# Editing a minibinder against a bacterial redoxin domain-containing protein

The target was a bacterial redoxin domain-containing protein.

Target sequence: MTERKVIPTGRKVKDFRLKDQDGEDFRLAAYRGNRILLSFHPLAWTPVCALQMKDLEKKYRTFQKFNTLAVGLSVDSVPCKAAWAKSMKLRHTRILADFWPHGGVAKSLGILRPEGFSERANILLDETGNVVFTKVYLIRQVPDLSEILAVLGA

Starting minibinder: SVKYRSYEEMERDFLDLLARAAGGEKLSDEEEDRMVVTLFMLRMAGVPISPETVEVFNREELR

Computed backbone of the complex, before any changes:
Amino acid sequence: MTERKVIPTGRKVKDFRLKDQDGEDFRLAAYRGNRILLSFHPLAWTPVCALQMKDLEKKYRTFQKFNTLAVGLSVDSVPCKAAWAKSMKLRHTRILADFWPHGGVAKSLGILRPEGFSERANILLDETGNVVFTKVYLIRQVPDLSEILAVLGA
Amino acid sequence: SVKYRSYEEMERDFLDLLARAAGGEKLSDEEEDRMVVTLFMLRMAGVPISPETVEVFNREELR
Repeated sequence: MTERKVIPTGRKVKDFRLKDQDGEDFRLAAYRGNRILLSFHPLAWTPVCALQMKDLEKKYRTFQKFNTLAVGLSVDSVPCKAAWAKSMKLRHTRILADFWPHGGVAKSLGILRPEGFSERANILLDETGNVVFTKVYLIRQVPDLSEILAVLGA
Repeated sequence: SVKYRSYEEMERDFLDLLARAAGGEKLSDEEEDRMVVTLFMLRMAGVPISPETVEVFNREELR
């Protein structure tokens, strides 16, 4: 039996390096000093995932005001992410390809599904890389960012 | 989780779940998860799904 548990609050997320939709490196440890929202979804080019990513984009300036970088993540490849980001007109939001090793970041955080794609999940890190909010959503649930904003501003 | 012996079996399960939801039945959380996951797996495998079926699914997912 594969035991799957989402990383709890209080744990430090291990450093990782992934490519974004433009092929540019995102290295988690390079962003110490910022809060980081890791916003996982199952697969690109599906309606709920698109709403999730567009919501991050809409809140970009609010995240910026709270010293927060929000990034999307899924197992989709960089070429898929490039086309998808263009279709969604993402201007500020980076979407990271957790493609190789397949779902490796999602797996390390306890949210890689047996079917080979990520749970829908929001994991918020403080300025030192420690988890301060973690939630797995139902696959059809668009996450309500107000709960994240409350943690950032409360 | 449900094991499938073929993509044909998976597709039949997906279409049954979608038809029930589109017909007004309230699916359980497990059934809704399974409907979404089976579609995703079929599409990743390159199994053709009609545009009409995808449109019905998209409408149900956003409902």

All structures and binding outcomes here were computed, and none were measured.

## Step 1: D to Q at position 29, R to Q at position 63

This pair ranked far worse than the starting design, which remained the parent. Binder D29 had only grazed target L138, and binder R63 had only grazed target R140. Each glutamine removed a charge, and the variant could not be placed reliably on the target. Such faint contacts did not explain so large a loss.

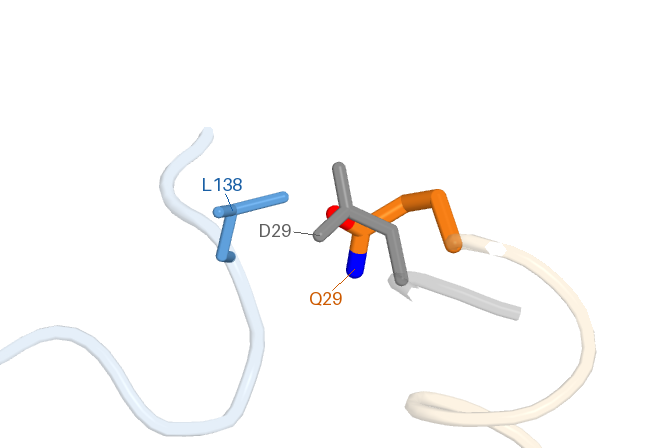
D to Q at position 29 near target L138, with the old side chain gray, the new one orange and target residues blue. Only one of the repeated predictions is pictured each time, with dashes for its possible hydrogen bonds; the description keeps to bonds found in a majority of the models.

## Step 2: F to I at position 40, E to A at position 61

Predicted affinity fell, and neither edit was kept. In the binder's second helix, F40 had rested against target P42, L43, T46 and F117, whereas the smaller isoleucine reached only L43 and F117. In the third helix, A61 touched target P47 but lacked the glutamate's contact with V48 and its backbone hydrogen bond to R140. Either loss could have mattered.

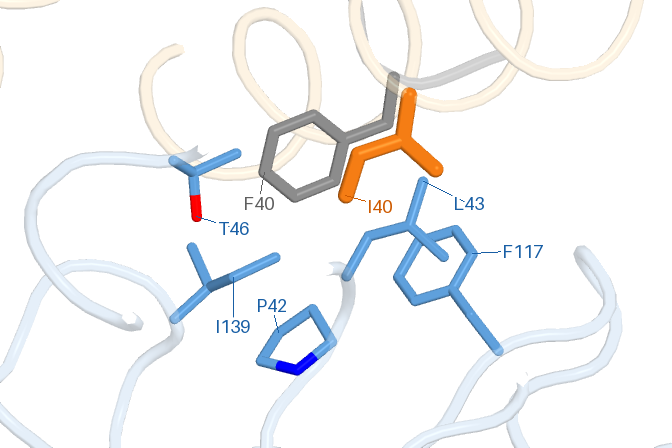
F to I at position 40, with target P42, L43, T46 and F117.

## Step 3: V to F at position 36, N to D at position 58

The ranking was essentially unchanged, so the parent stayed. Binder V36 had contacted target I139, and phenylalanine extended this to P42, L43, T46 and F117. However, binder V37, F40 and M44 lost contact with target F117, P42 and L43 respectively, suggesting that the ring mostly took over space from its neighbours. Binder D58 met target P47 as the asparagine had.

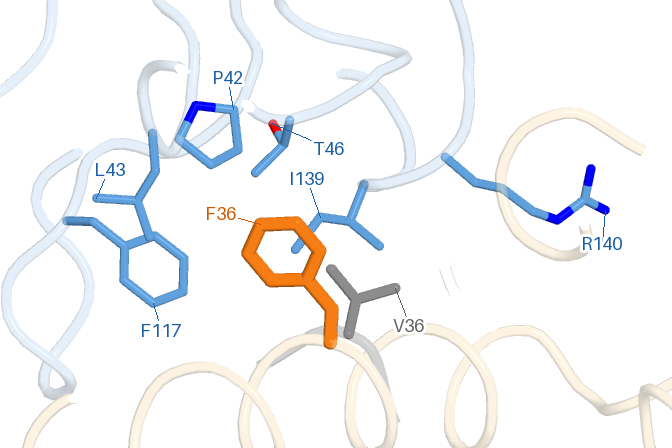
V to F at position 36, among target P42, L43, T46, F117 and I139.

## Step 4: E to Q at position 32, E to R at position 60

The variant was predicted to bind more weakly and was dropped. Binder E32 had formed a salt bridge with target R140, which neutral glutamine reduced to a hydrogen bond. Binder R60 lost the glutamate's backbone hydrogen bond to R140 and found no steady partner. Both edits made the binder more positive near an arginine, a plausible cost that a new contact between binder F40 and target I139 did not offset.

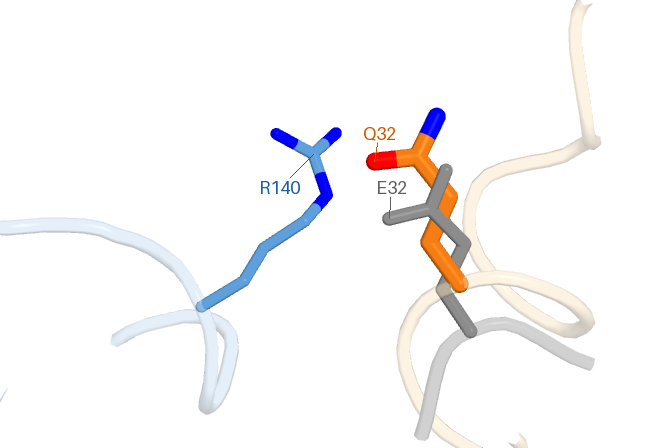
E to Q at position 32, beside target R140.

## Step 5: E to I at position 61, L to Q at position 62

These edits were predicted to weaken binding and were not kept. Binder I61 retained the V48 contact and backbone bond to R140 on the target, and also leaned against that arginine. Binder Q62 still met target P47, though a polar amide probably suited the proline ring less than leucine did. Binder R63 gained a backbone bond to R140, while F40 and M44 lost target P42 and L43 respectively.

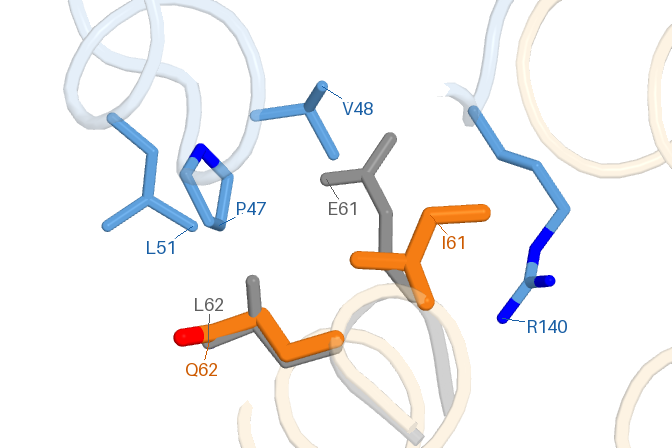
E to I at position 61 and L to Q at position 62, with target P47, V48, L51 and R140.

## Step 6: N to T at position 58, L to F at position 62

Predicted affinity dropped sharply, leaving the parent in place. Binder N58 and L62 had both lain against target P47, and the variant had no dependable binding geometry. Threonine's branching can destabilize a helix, and phenylalanine may have been too bulky here, but the two effects could not be separated.

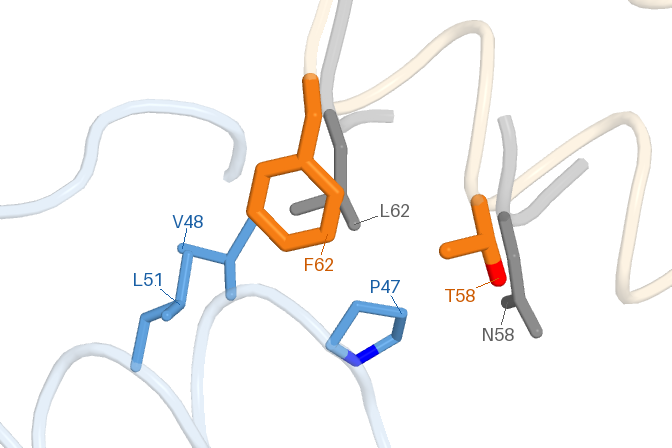
N to T at position 58 and L to F at position 62, near target P47, V48 and L51.

## Step 7: D to L at position 33, E to D at position 60

The pair was predicted to be severely damaging and was discarded. Binder D33 had made a salt bridge with target R113 and touched I139, and leucine could not supply that charge. Aspartate, a poorer helix former than glutamate, may have disturbed the backbone bond from binder position 60 to target R140. With no trustworthy complex, both explanations remained inferences.

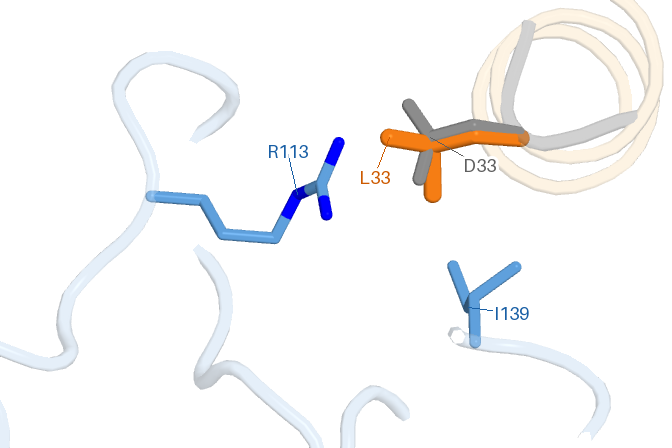
D to L at position 33, laid onto the parent's pose beside target R113 and I139.

## Step 8: F to I at position 40, M to F at position 44

This combination ranked worse, and the parent was retained. Binder I40 again reached target L43 and F117 but not P42 or T46. Binder M44 had also touched both L43 and F117, while phenylalanine kept only L43. The rigid ring may have followed this hydrophobic surface less well than flexible methionine.

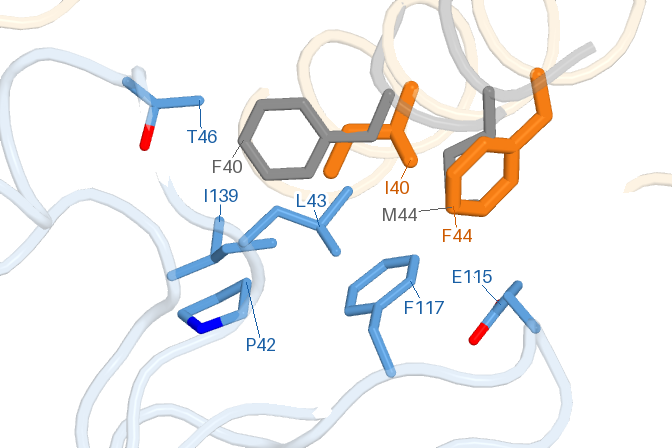
F to I at position 40 and M to F at position 44, with target P42, L43, T46 and F117.

## Step 9: D to E at position 33, F to I at position 40

Predicted affinity rose, and this variant became the parent. Binder E33 kept the salt bridge to target R113 and the contact with I139, while I40 covered only L43 and F117, as before. Elsewhere, binder R43 gained a hydrogen bond to the backbone of target W45, and binder M44 reached G116.

Glutamate's extra length may have let the helix settle differently while holding R113. Since I40 had also appeared in two weaker variants, its value seemed to depend on what accompanied it.

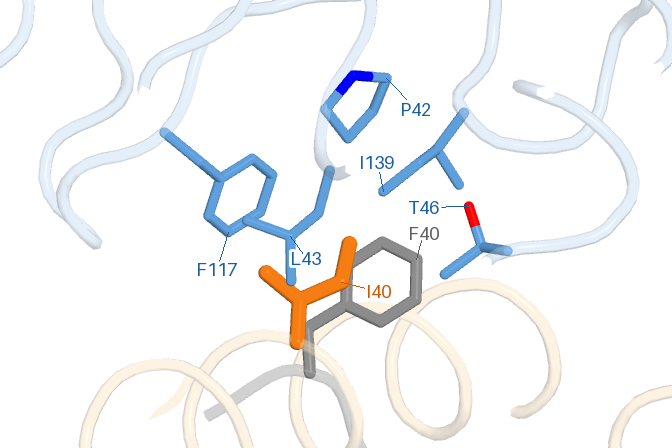
F to I at position 40, with target P42, L43, T46, F117 and I139.

## Step 10: E to D at position 33, E to L at position 60

Binding was predicted to be far weaker, so both edits were rejected. No reliable complex emerged to show what became of binder E33's salt bridge to target R113 or binder E60's backbone bond to R140. Aspartate at 33 had given plausible complexes earlier, even alongside I40, which cast some suspicion on the leucine without isolating it.

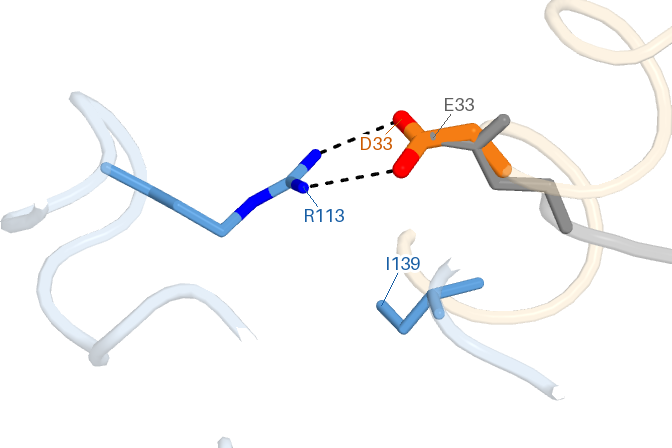
E to D at position 33, beside target R113 and I139.

## Step 11: F to W at position 57, E to W at position 60

The double tryptophan variant ranked worse and was set aside. Binder F57 had sat against target P47, which the larger W57 only brushed. Binder W60 lay against target R140 but lost the backbone hydrogen bond. Although binder E61 gained a bond to the backbone of target V48, the bulky rings apparently fitted less well overall.

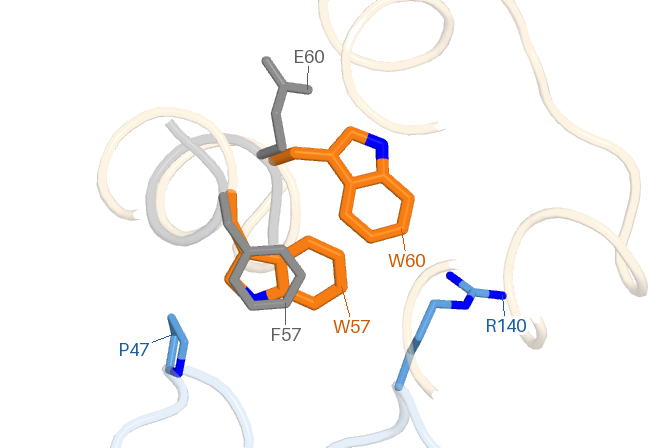
F to W at position 57 and E to W at position 60, with target P47 and R140.

## Step 12: M to F at position 41, E to S at position 61

Predicted affinity fell steeply, and the parent stood. Binder M41 had rested on target E115. In this parent, binder E61 touched target P47 and held R140 through a backbone bond and a salt bridge. Serine removed the charge and favors helices less, while phenylalanine added rigid bulk. The variant's placement was too uncertain to tell which mattered.

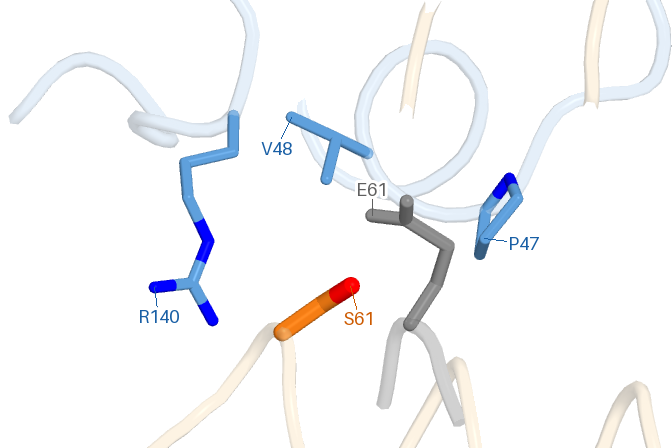
E to S at position 61, near target P47, V48 and R140.

## Step 13: R to Y at position 43, M to F at position 44

This variant ranked far worse and was not carried forward. Binder Y43 still touched target L43 but lost the arginine's hydrogen bond to the W45 backbone. Binder F44 kept target L43 and F117 but lost G116, and binder V37 lost F117. Binder E61's added bond to the target V48 backbone did not compensate. Long, flexible side chains seemed to suit these loops better than rings.

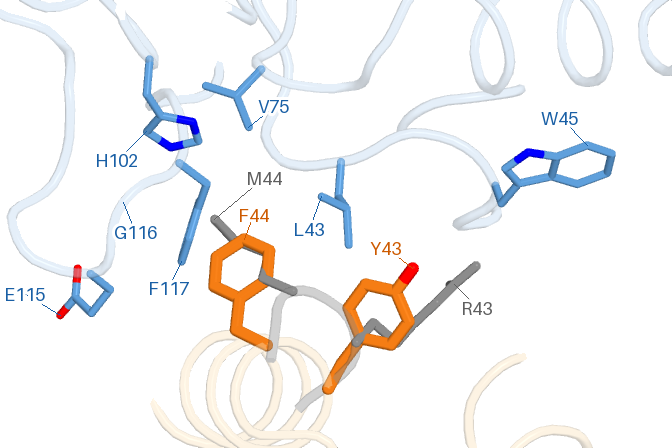
R to Y at position 43 and M to F at position 44, with target L43, W45, G116 and F117.

## Step 14: E to D at position 32, V to I at position 36

The edits were predicted to strengthen binding, giving a new parent. Binder D32 kept the salt bridge to target R140, though the shorter side chain no longer lay along it. Binder I36 touched target I139 and R140, as valine had in the parent, and binder E61 gained a hydrogen bond to the target V48 backbone. A slightly fuller hydrophobic fit with the charge preserved could explain the gain, but neither edit was tested alone.

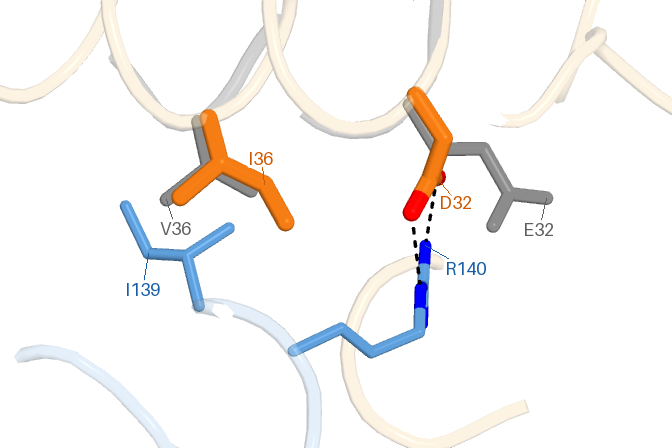
E to D at position 32 and V to I at position 36, beside target I139 and R140.

## Step 15: I to W at position 36, E to H at position 61

The variant was predicted to bind more weakly and was dropped. Binder W36 added target V48 to its I139 and R140 contacts, and binder I40 reached I139. However, H61 only skimmed target R140, giving up the glutamate's contacts with P47 and V48 and its hydrogen bonds. Binder N58 also lost P47, and E60 lost its backbone bond to R140. Either ring could have dislodged the third helix.

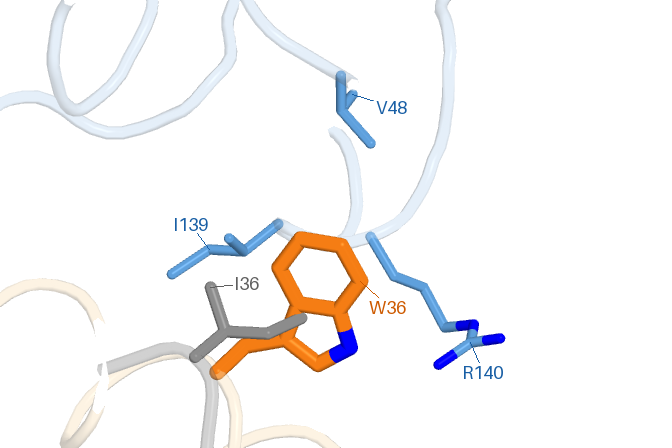
I to W at position 36, with target V48, I139 and R140.

## Step 16: L to Y at position 39, E to A at position 61

This pair was predicted to be advantageous and was kept. Binder Y39, like the leucine, made only slight contact with target T46. Binder A61 gave up target P47 and V48 but retained the backbone bond to R140. Meanwhile, binder F57 gained contact with P47, and R63 gained a backbone bond to R140.

Small, helix-favoring alanine may have let the binder's tail settle against the target. It had been part of a weaker variant in step 2, however, so the gain could have depended on tyrosine or the intervening edits.

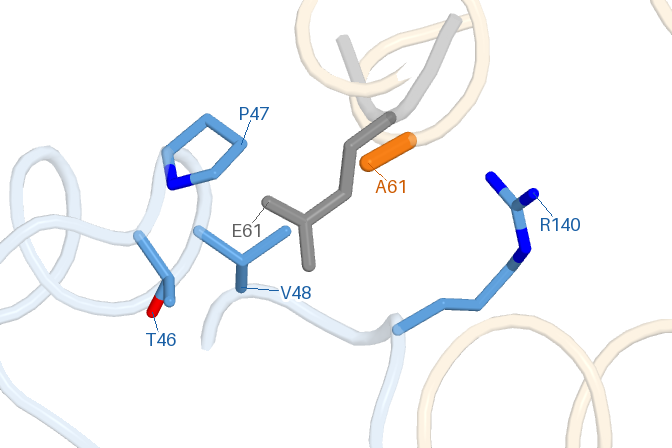
E to A at position 61, near target T46, P47, V48 and R140.

## The final design

The step 16 variant was the best overall, ranking far better than the start with a confidently predicted interface. It carried D32, E33, I36, Y39, I40 and A61.

Final sequence: SVKYRSYEEMERDFLDLLARAAGGEKLSDEEDERMIVTYIMLRMAGVPISPETVEVFNREALR

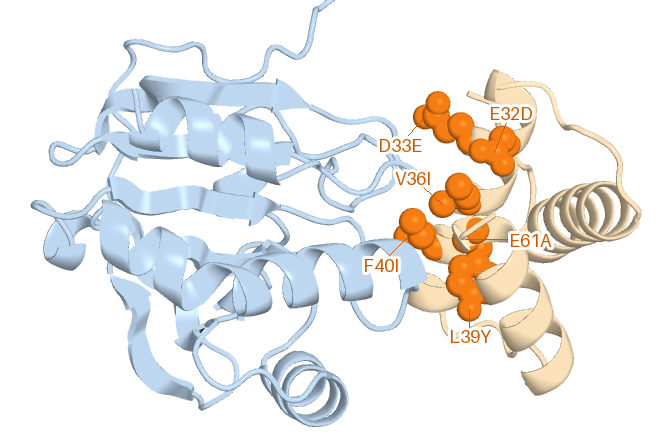
The final complex, with the target pale blue, the binder pale orange and side chains that differ from the start as orange spheres.

## What this target wants from a binder

The predictions favored acidic side chains facing the target's arginines: binder D32 for R140 and E33 for R113. Target R140 also hydrogen bonded to the binder's backbone at positions 60, 61 and 63. Every variant that replaced E60 ranked worse, whereas position 61 could be alanine in the final context.

Along the second helix, the predictions favored moderately sized hydrophobic side chains. Binder I36 met target I139 and R140, V37 and M41 met E115, and V37, I40 and M44 together covered P42, L43, G116 and F117. In the third helix, binder F57, N58 and L62 gathered around target P47, with leucine also reaching V48 and L51.

The predictions argued against removing the charge at binder position 32 or 33, replacing L62 with a polar or aromatic residue, and adding aromatic bulk at 41, 43, 44, 57 or 60. Larger rings at 36 reached more of the target without improving the ranking. Because edits always came in pairs, these preferences describe combinations more securely than individual residues.